The starting design was a nanobody modelled against a DUF2147 domain-containing protein from a Legionellales bacterium, where it lay across several strands and their neighboring loops.

Target sequence: MTNYANKRNFFRTALLIIGYCVAQLAFAANTSPVGRWQTIDDGDNKPRSIVKINESNGVLSGNIEKIYYRTGEGPSDLCSKCTGERHNKPFIGMNILWGLTRYPDGQWKGGKIIDPESGNTYRCKLQVSPDGKTMTVRGYLGVSLLGRDQTWLRVS

Starting nanobody: QVQLVQSGGGLVQAGGSLRLSCAASVRLSDDFLLGWYRQAPGKQRELVADIKGDGRTDYADSGKGRFTISRDNAKNTVYLQMNRLKPEDTAVYYCHAENGANDKEEAWGQGTQVTVSS

Backbone model:
């Protein structure tokens, strides 16, 4: 009786350990910035755009995928205030975030973000929340008095 | 405590060249983000160029194709080579170092005047 019970207990114990390990892996949150993110307008606290973030060779880039148009805006609008290669280009598809790499503190840094409405480019760093649902995006100039944090909401 | 000491500014005629240097007081790891900013009278300080520890660079549109940033890790020095200078490049130039591994560790150079006469 004891020998048969020991064999059955051994197999059941091994199966529980395997099942426990699988369950532990299923709780990991996605903390990658890669994906689609809803940006929020600071002025009215409503959705402004969807930005799609990709990673290539350890470097993030982000492009406008969708705009929540206000009265008088539309898909034919161009970035007249942008300079260089972005001047008079459509907002949809525009690369607005680039050059970020991952740093030892878990943030992505060393990149840039452009505000297409003003045409201004800022130094950029970002961090995804521990639950993977939000991302803090900071735009700043060196000792600029107006460094701004924005919270973007993960769509996918 | 990182300290940055700048050199290499001055007066130059339009079309000329200058090389700015910025030496750090301590060895800078590859985690440091190094850059050059400038500030013209009455304007906000703006980023001109930066360089990562792995040598990747980025340039503001105003200097792209004319300015070259480089770093010499053995000498703890960052450089800005400025060619084909224009009167619009007249500003005080500042170097900046930011430790990407420690957000509290950053420093500014003292500033170097660059004046481009027409």
């Amino acid at each position: 009786m004891t020998n048969y019970a020991n064999k059955r207990n051994f197999f059941r114990t091994a199966l529980l350990i395997i099942g426990y390990c699988v369950a532990q892996l299923a709780f990991a949150a996605n903390t990658s910035p890669v994906g689609r993110w809803q940006t929020i307008d600071d002025g009215d606290n409503k959705p402004r755009s969807i930005v799609k973030i990709n990673e290539s060779n350890g470097v993030l880039s982000g492009n406008i995928e969708k705009i929540y148009y206000r009265t008088g805006e539309g898909p034919s609008d161009l970035c007249s205030k942008c300079t260089g290669e972005r001047h008079n280009k459509p907002f949809i598809g525009m690369n607005i975030l680039w050059g970020l790499t991952r740093y030892p503190d878990g943030q992505w840094k060393g990149g840039k973000i452009i505000d297409p409405e003003s045409g201004n480019t800022y130094r950029c760093k970002l961090q995804v929340s521990p639950d993977g649902k939000t991302m803090t995006v900071r735009g700043y100039l060196g000792v600029s008095l107006l460094g701004r944090d924005q919270t973007w909401l993960r769509v996918s | 405590q990182v300290q940055l000491v700048q050199s290499g500014g001055g007066l130059v005629q339009a079309g000329g060249s200058l090389r700015l240097s910025c030496a750090a007081s301590v060895r800078l790891s590859d985690d440091f983000l190094l850059g050059w900013y400038r500030q013209a009278p009455g304007k906000q300080r703006e980023l001109v160029a930066d360089i990562k520890g792995d040598g990747r660079t980025d340039y503001a549109d105003s200097g792209k194709g004319r300015f070259t940033i480089s770093r010499d890790n053995a000498k703890n020095t960052v450089y800005l080579q400025m060619n084909r200078l224009k009167p619009e490049d007249t500003a005080v130039y500042y170097c900046h170092a930011e430790n990407g591994a420690n957000d509290k560790e950053e420093a500014w150079g003292q500033g170097t005047q660059v004046t481009v006469s027409s």

The nanobody's acidic D50 and D58 in CDR2, and E98 and D103 in CDR3, faced a basic patch formed by target K109, K112, R123 and K125. Framework residues Y37 and W108 leaned on the target loop around G142. Numbering runs sequentially along each chain and follows no antibody scheme.

All structures and binding changes were computed, not measured, with outcomes reflecting how a structure prediction model scored each interface. Every mutant was built on and compared with the parent, the best design up to that point.

## D50S, R56L and G100D

In CDR2, D50 formed salt bridges with target K112 and R123, while R56 grazed target V59 and T101. In CDR3, the backbone of G100 hydrogen-bonded to target K109. Replacing all three gave a mutant that ranked far worse. It could not be placed reliably on the target, and lost charge pairing at position 50 was one possible cause.

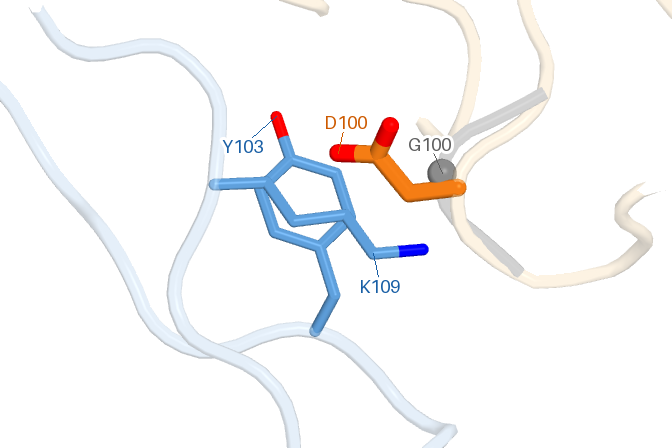
G100D overlaid on the parent's pose, with the old residue in gray, the new side chain in orange, and target Y103 and K109 in blue. Each close-up shows one of several predicted models, with close polar atoms joined by dashes; some don't hold up in repeat predictions, and the text doesn't count them.

## R56F, G100D and A101H

This mutant again altered the lightly engaged R56 and the backbone-bonded G100, along with CDR3's A101, which rested on target P104. Predicted affinity fell. F56 found no stable partner, H101 lay against target Y103, and D100 hydrogen-bonded to that tyrosine while keeping its backbone bond. Partly burying an aspartate may have been costly, but no substitution could be singled out.

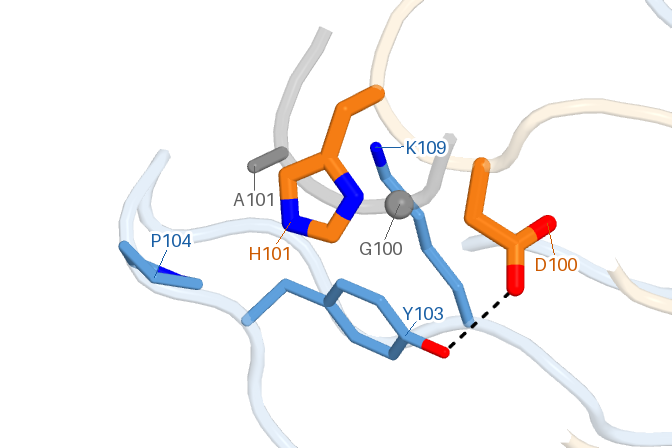
G100D and A101H beside target Y103, P104 and K109.

## D31L, D50G and A101D

D31 in CDR1 and A101 both touched target P104, and D50 paired with target K112 and R123. The mutant was predicted to bind much more weakly and had no dependable binding geometry. As in the first mutant, removing the acid at position 50 was a plausible contributor.

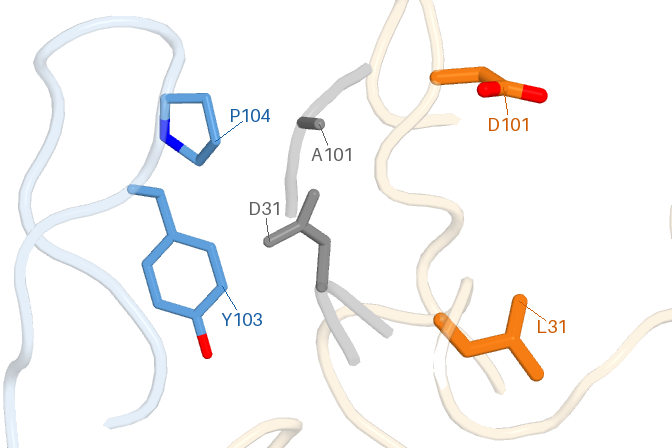
A101D and D31L overlaid on the parent's pose, near target Y103 and P104.

## G100L

Lacking a side chain, G100 met the target through its backbone bond to K109. Leucine here was predicted to be beneficial. It preserved that bond and nestled against target Y103, K109 and G110, probably covering nonpolar surface that glycine had left open. Nearby, binder E106 took over from D50 in pairing with target R123. G100L was carried forward.

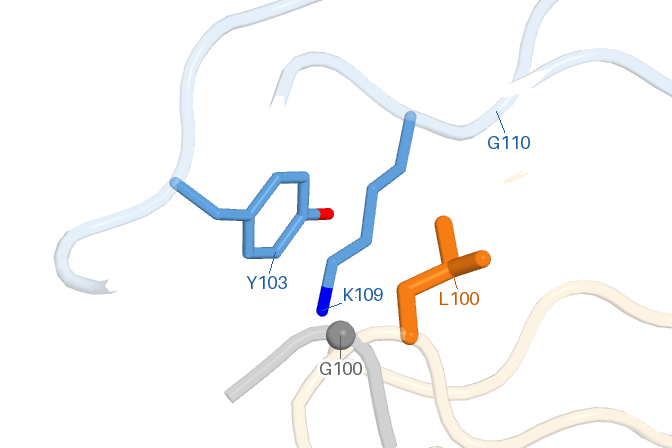
G100L with target Y103, K109 and G110.

## D50N

In the new parent, D50 still held its salt bridge to target K112. With asparagine in its place, predicted affinity fell sharply, and no trustworthy pose emerged. Because asparagine has nearly the shape of aspartate but is neutral, the result suggested that the charge itself mattered.

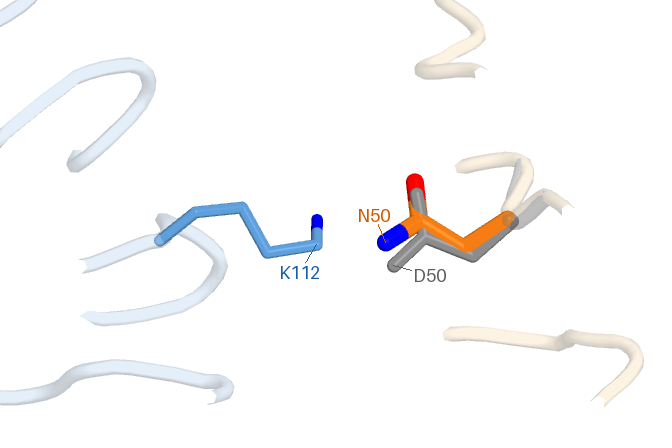
D50N overlaid on the parent's pose beside target K112.

## E98Y, L100T and D103L

These substitutions all lay in CDR3. E98 engaged target R123 and Y140, L100 covered the patch around target Y103, and D103 formed salt bridges with target K109 and K125. The combination was far inferior by the score, and its placement was uncertain. Stripping acids from opposite a basic surface likely hurt, though the smaller, more polar threonine may also have contributed.

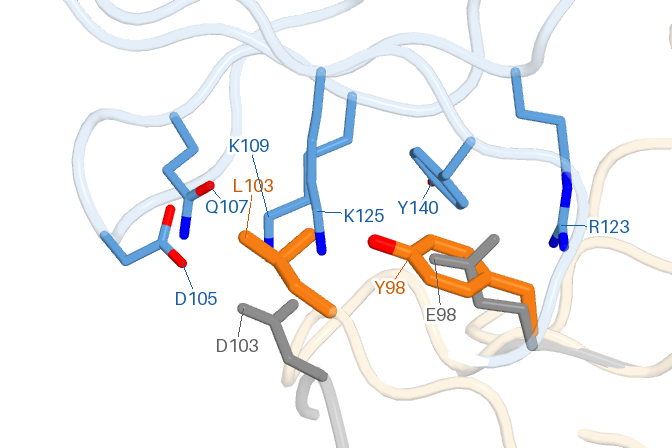
E98Y and D103L overlaid on the parent's pose, with target D105, Q107, K109, R123, K125 and Y140.

## A101I

A101 had no persistent target contact in this parent. Enlarging it to isoleucine was predicted to be neutral, and alanine stayed. I101 did reach target Y103, but extra contact with a ring that binder L100 already touched apparently added little.

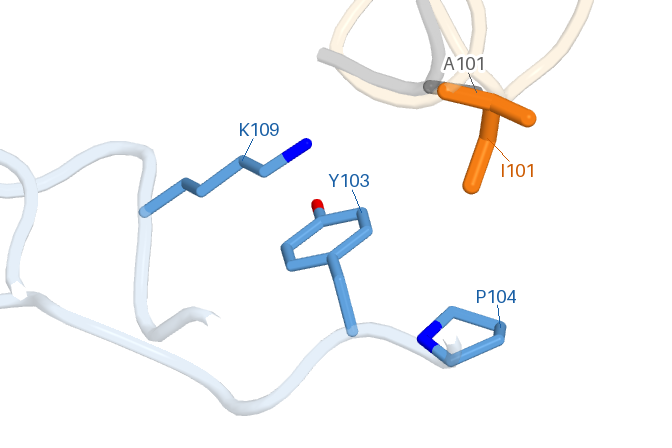
A101I near target Y103, P104 and K109.

## E98M

E98 made a salt bridge with target R123 and both hydrogen-bonded to and lay against target Y140. The methionine mutant ranked worse. M98 still rested on Y140, but the polar interactions were gone, as was the pairing of binder E106 with R123. Although binder D50 regained its bridge to R123, nonpolar contact seemed a poor substitute for the carboxylate.

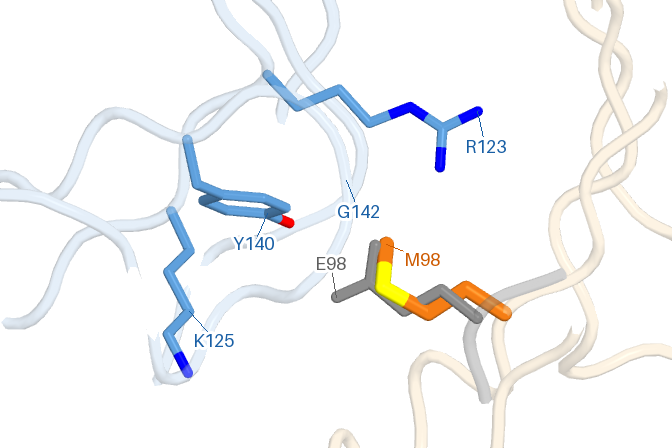
E98M among target R123, K125, Y140 and G142.

## L100Y

L100 sat against target Y103, K109 and G110. Tyrosine in that spot was predicted to be strongly deleterious, leaving no reliable pose to inspect. Its long, rigid ring may have been too much for a space that suited leucine.

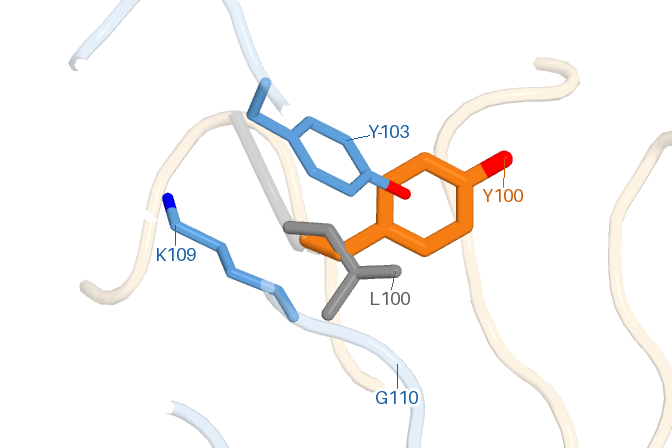
L100Y with target Y103, K109 and G110.

## D50Q

This substitution exchanged D50, the partner of target K112, for a longer, neutral amide. The mutant ranked far worse and could not be docked with confidence. Glutamine can hydrogen-bond but cannot form a salt bridge, so this again pointed to a need for negative charge.

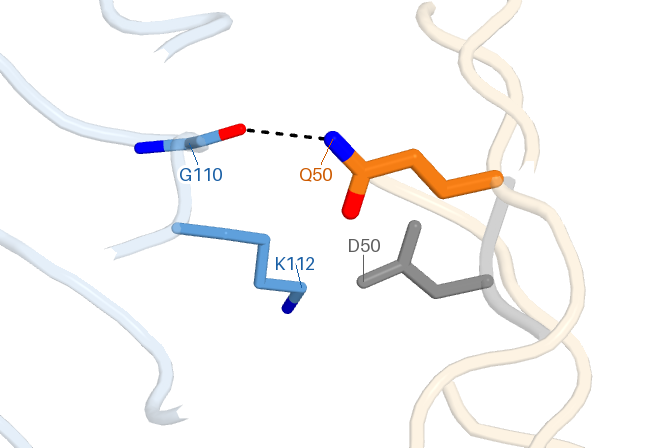
D50Q beside target G110 and K112.

## D58N

D58 in CDR2 also paired with target K112, and it hydrogen-bonded to target W98. Converting it to asparagine caused a steep fall in predicted affinity. The binding mode was unresolved, but a likely explanation was that this small side chain had little to offer the lysine without its charge.

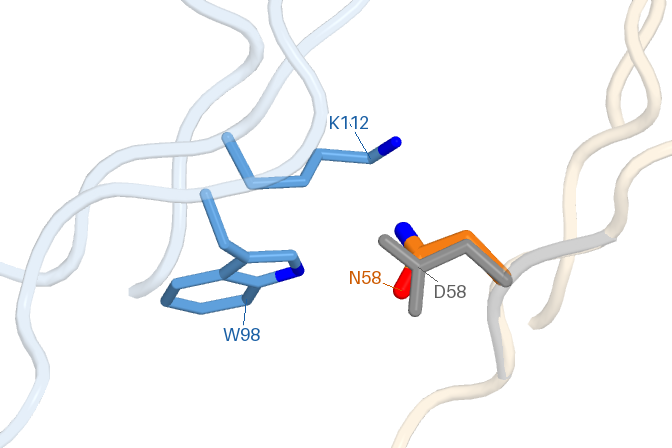
D58N overlaid on the parent's pose, with target W98 and K112.

## R56Y

R56 lay at the fringe of the interface, just brushing target V59 and T101. The tyrosine mutant was predicted to bind more tightly and became the parent. Y56 only skimmed target W98 and G99, so its own contacts did not explain the gain. Elsewhere, binder D50 replaced E106 in pairing with target R123, binder L33 met that arginine, and binder Y37 bonded to the backbone of target G142. Shedding a positive charge near a basic surface may have helped.

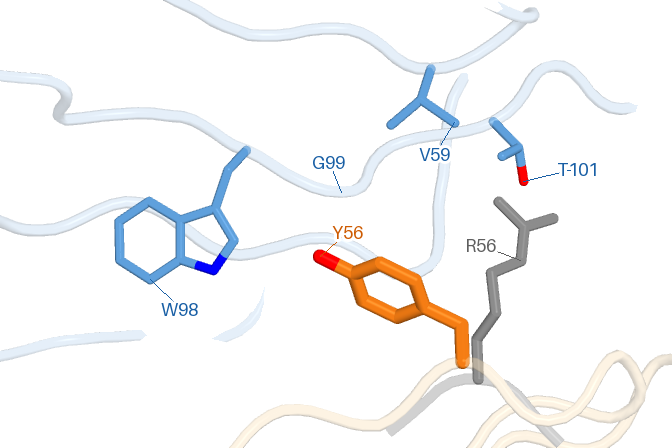
R56Y near target V59, W98, G99 and T101.

## A101M

A101 now made glancing contact with target Y103 and K109. Methionine left predicted affinity about the same and was not kept. It settled against target Y103 and P104, but as with isoleucine, added nonpolar contact here seemed to matter little.

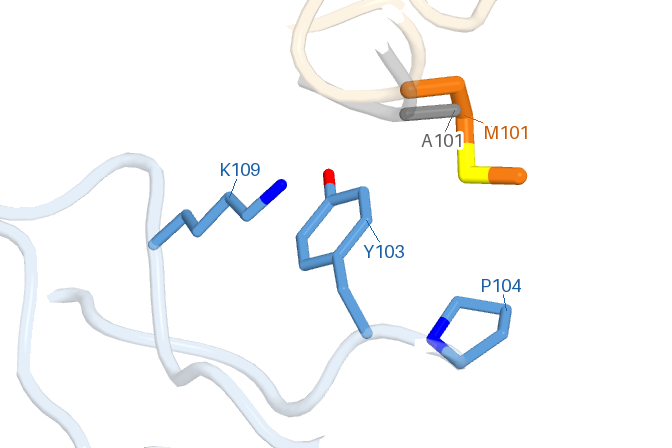
A101M with target Y103, P104 and K109.

## L33I, K52R and D58W

L33 in CDR1 leaned on target R123, K52 in CDR2 hydrogen-bonded to the backbone of target G99 and G110, and D58 engaged target W98 and K112. The mutant was superior by the score, and all three substitutions were kept.

I33 and R52 preserved their predecessors' contacts, while W58 gave up the salt bridge and hydrogen bond to lie against target K112 and T121. A broad ring can cover a lysine's hydrocarbon stem, which may explain why tryptophan was accommodated where asparagine was not. None of the three was tested alone, so the gain belonged to the set.

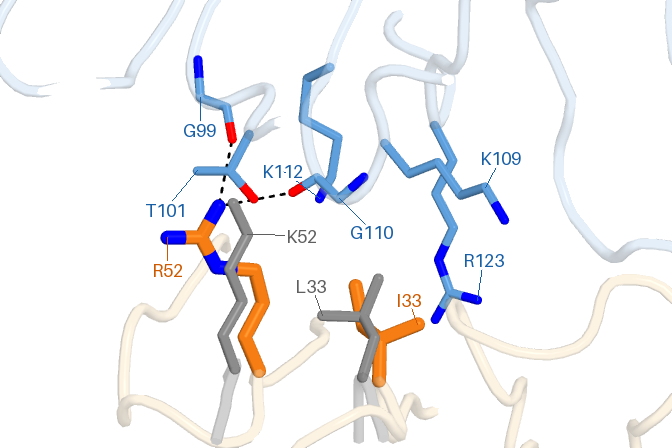
K52R and L33I with target G99, T101, K109, G110, K112 and R123.

## R52S

R52 reached the backbone of target G99 and G110 and rested against the latter. Shortened to serine, it yielded a mutant predicted to bind far more weakly, with no well-defined pose. Serine was probably too short to make those hydrogen bonds, and arginine stayed.

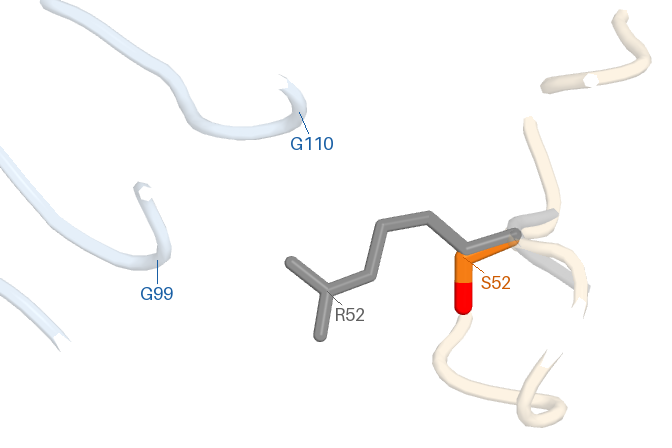
R52S overlaid on the parent's pose beside target G99 and G110.

## The final design

The best design combined L33I, K52R, R56Y, D58W and G100L. It ranked far better than the start, and its interface was predicted with confidence.

Final nanobody: QVQLVQSGGGLVQAGGSLRLSCAASVRLSDDFILGWYRQAPGKQRELVADIRGDGYTWYADSGKGRFTISRDNAKNTVYLQMNRLKPEDTAVYYCHAENLANDKEEAWGQGTQVTVSS

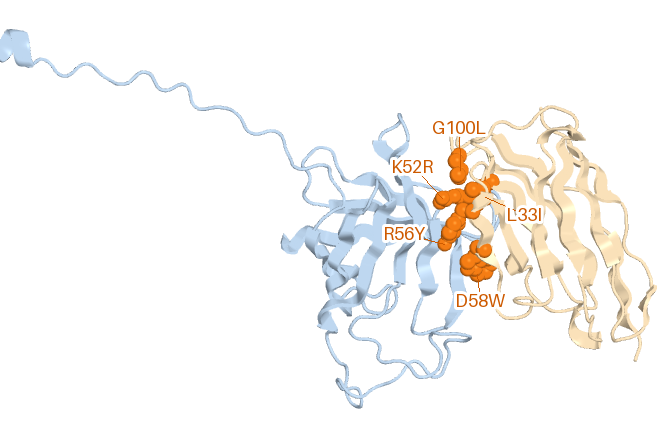
The final complex, with the target in pale blue, the nanobody in pale orange, and side chains that differ from the start as orange spheres.

The predictions favored a binder that met the target's basic patch with acids: D50 opposite target K112 and R123, and E98 opposite target R123, K125 and Y140. Binder D103 paired with target K109 and K125, although it was never changed alone. They also favored a long hydrogen-bond donor, arginine or lysine, at binder position 52 to reach the target backbone, and leucine at 100 to cover the surface beside target Y103.

Elsewhere on the binder, tyrosine was preferred to arginine at 56, and position 58 accepted aspartate or, alongside I33 and R52, tryptophan. Larger nonpolar residues at 101 brought no predicted benefit. The changes to avoid were neutralizing D50, trading E98 for methionine, putting asparagine at 58, shortening 52 to serine, and enlarging L100 to tyrosine.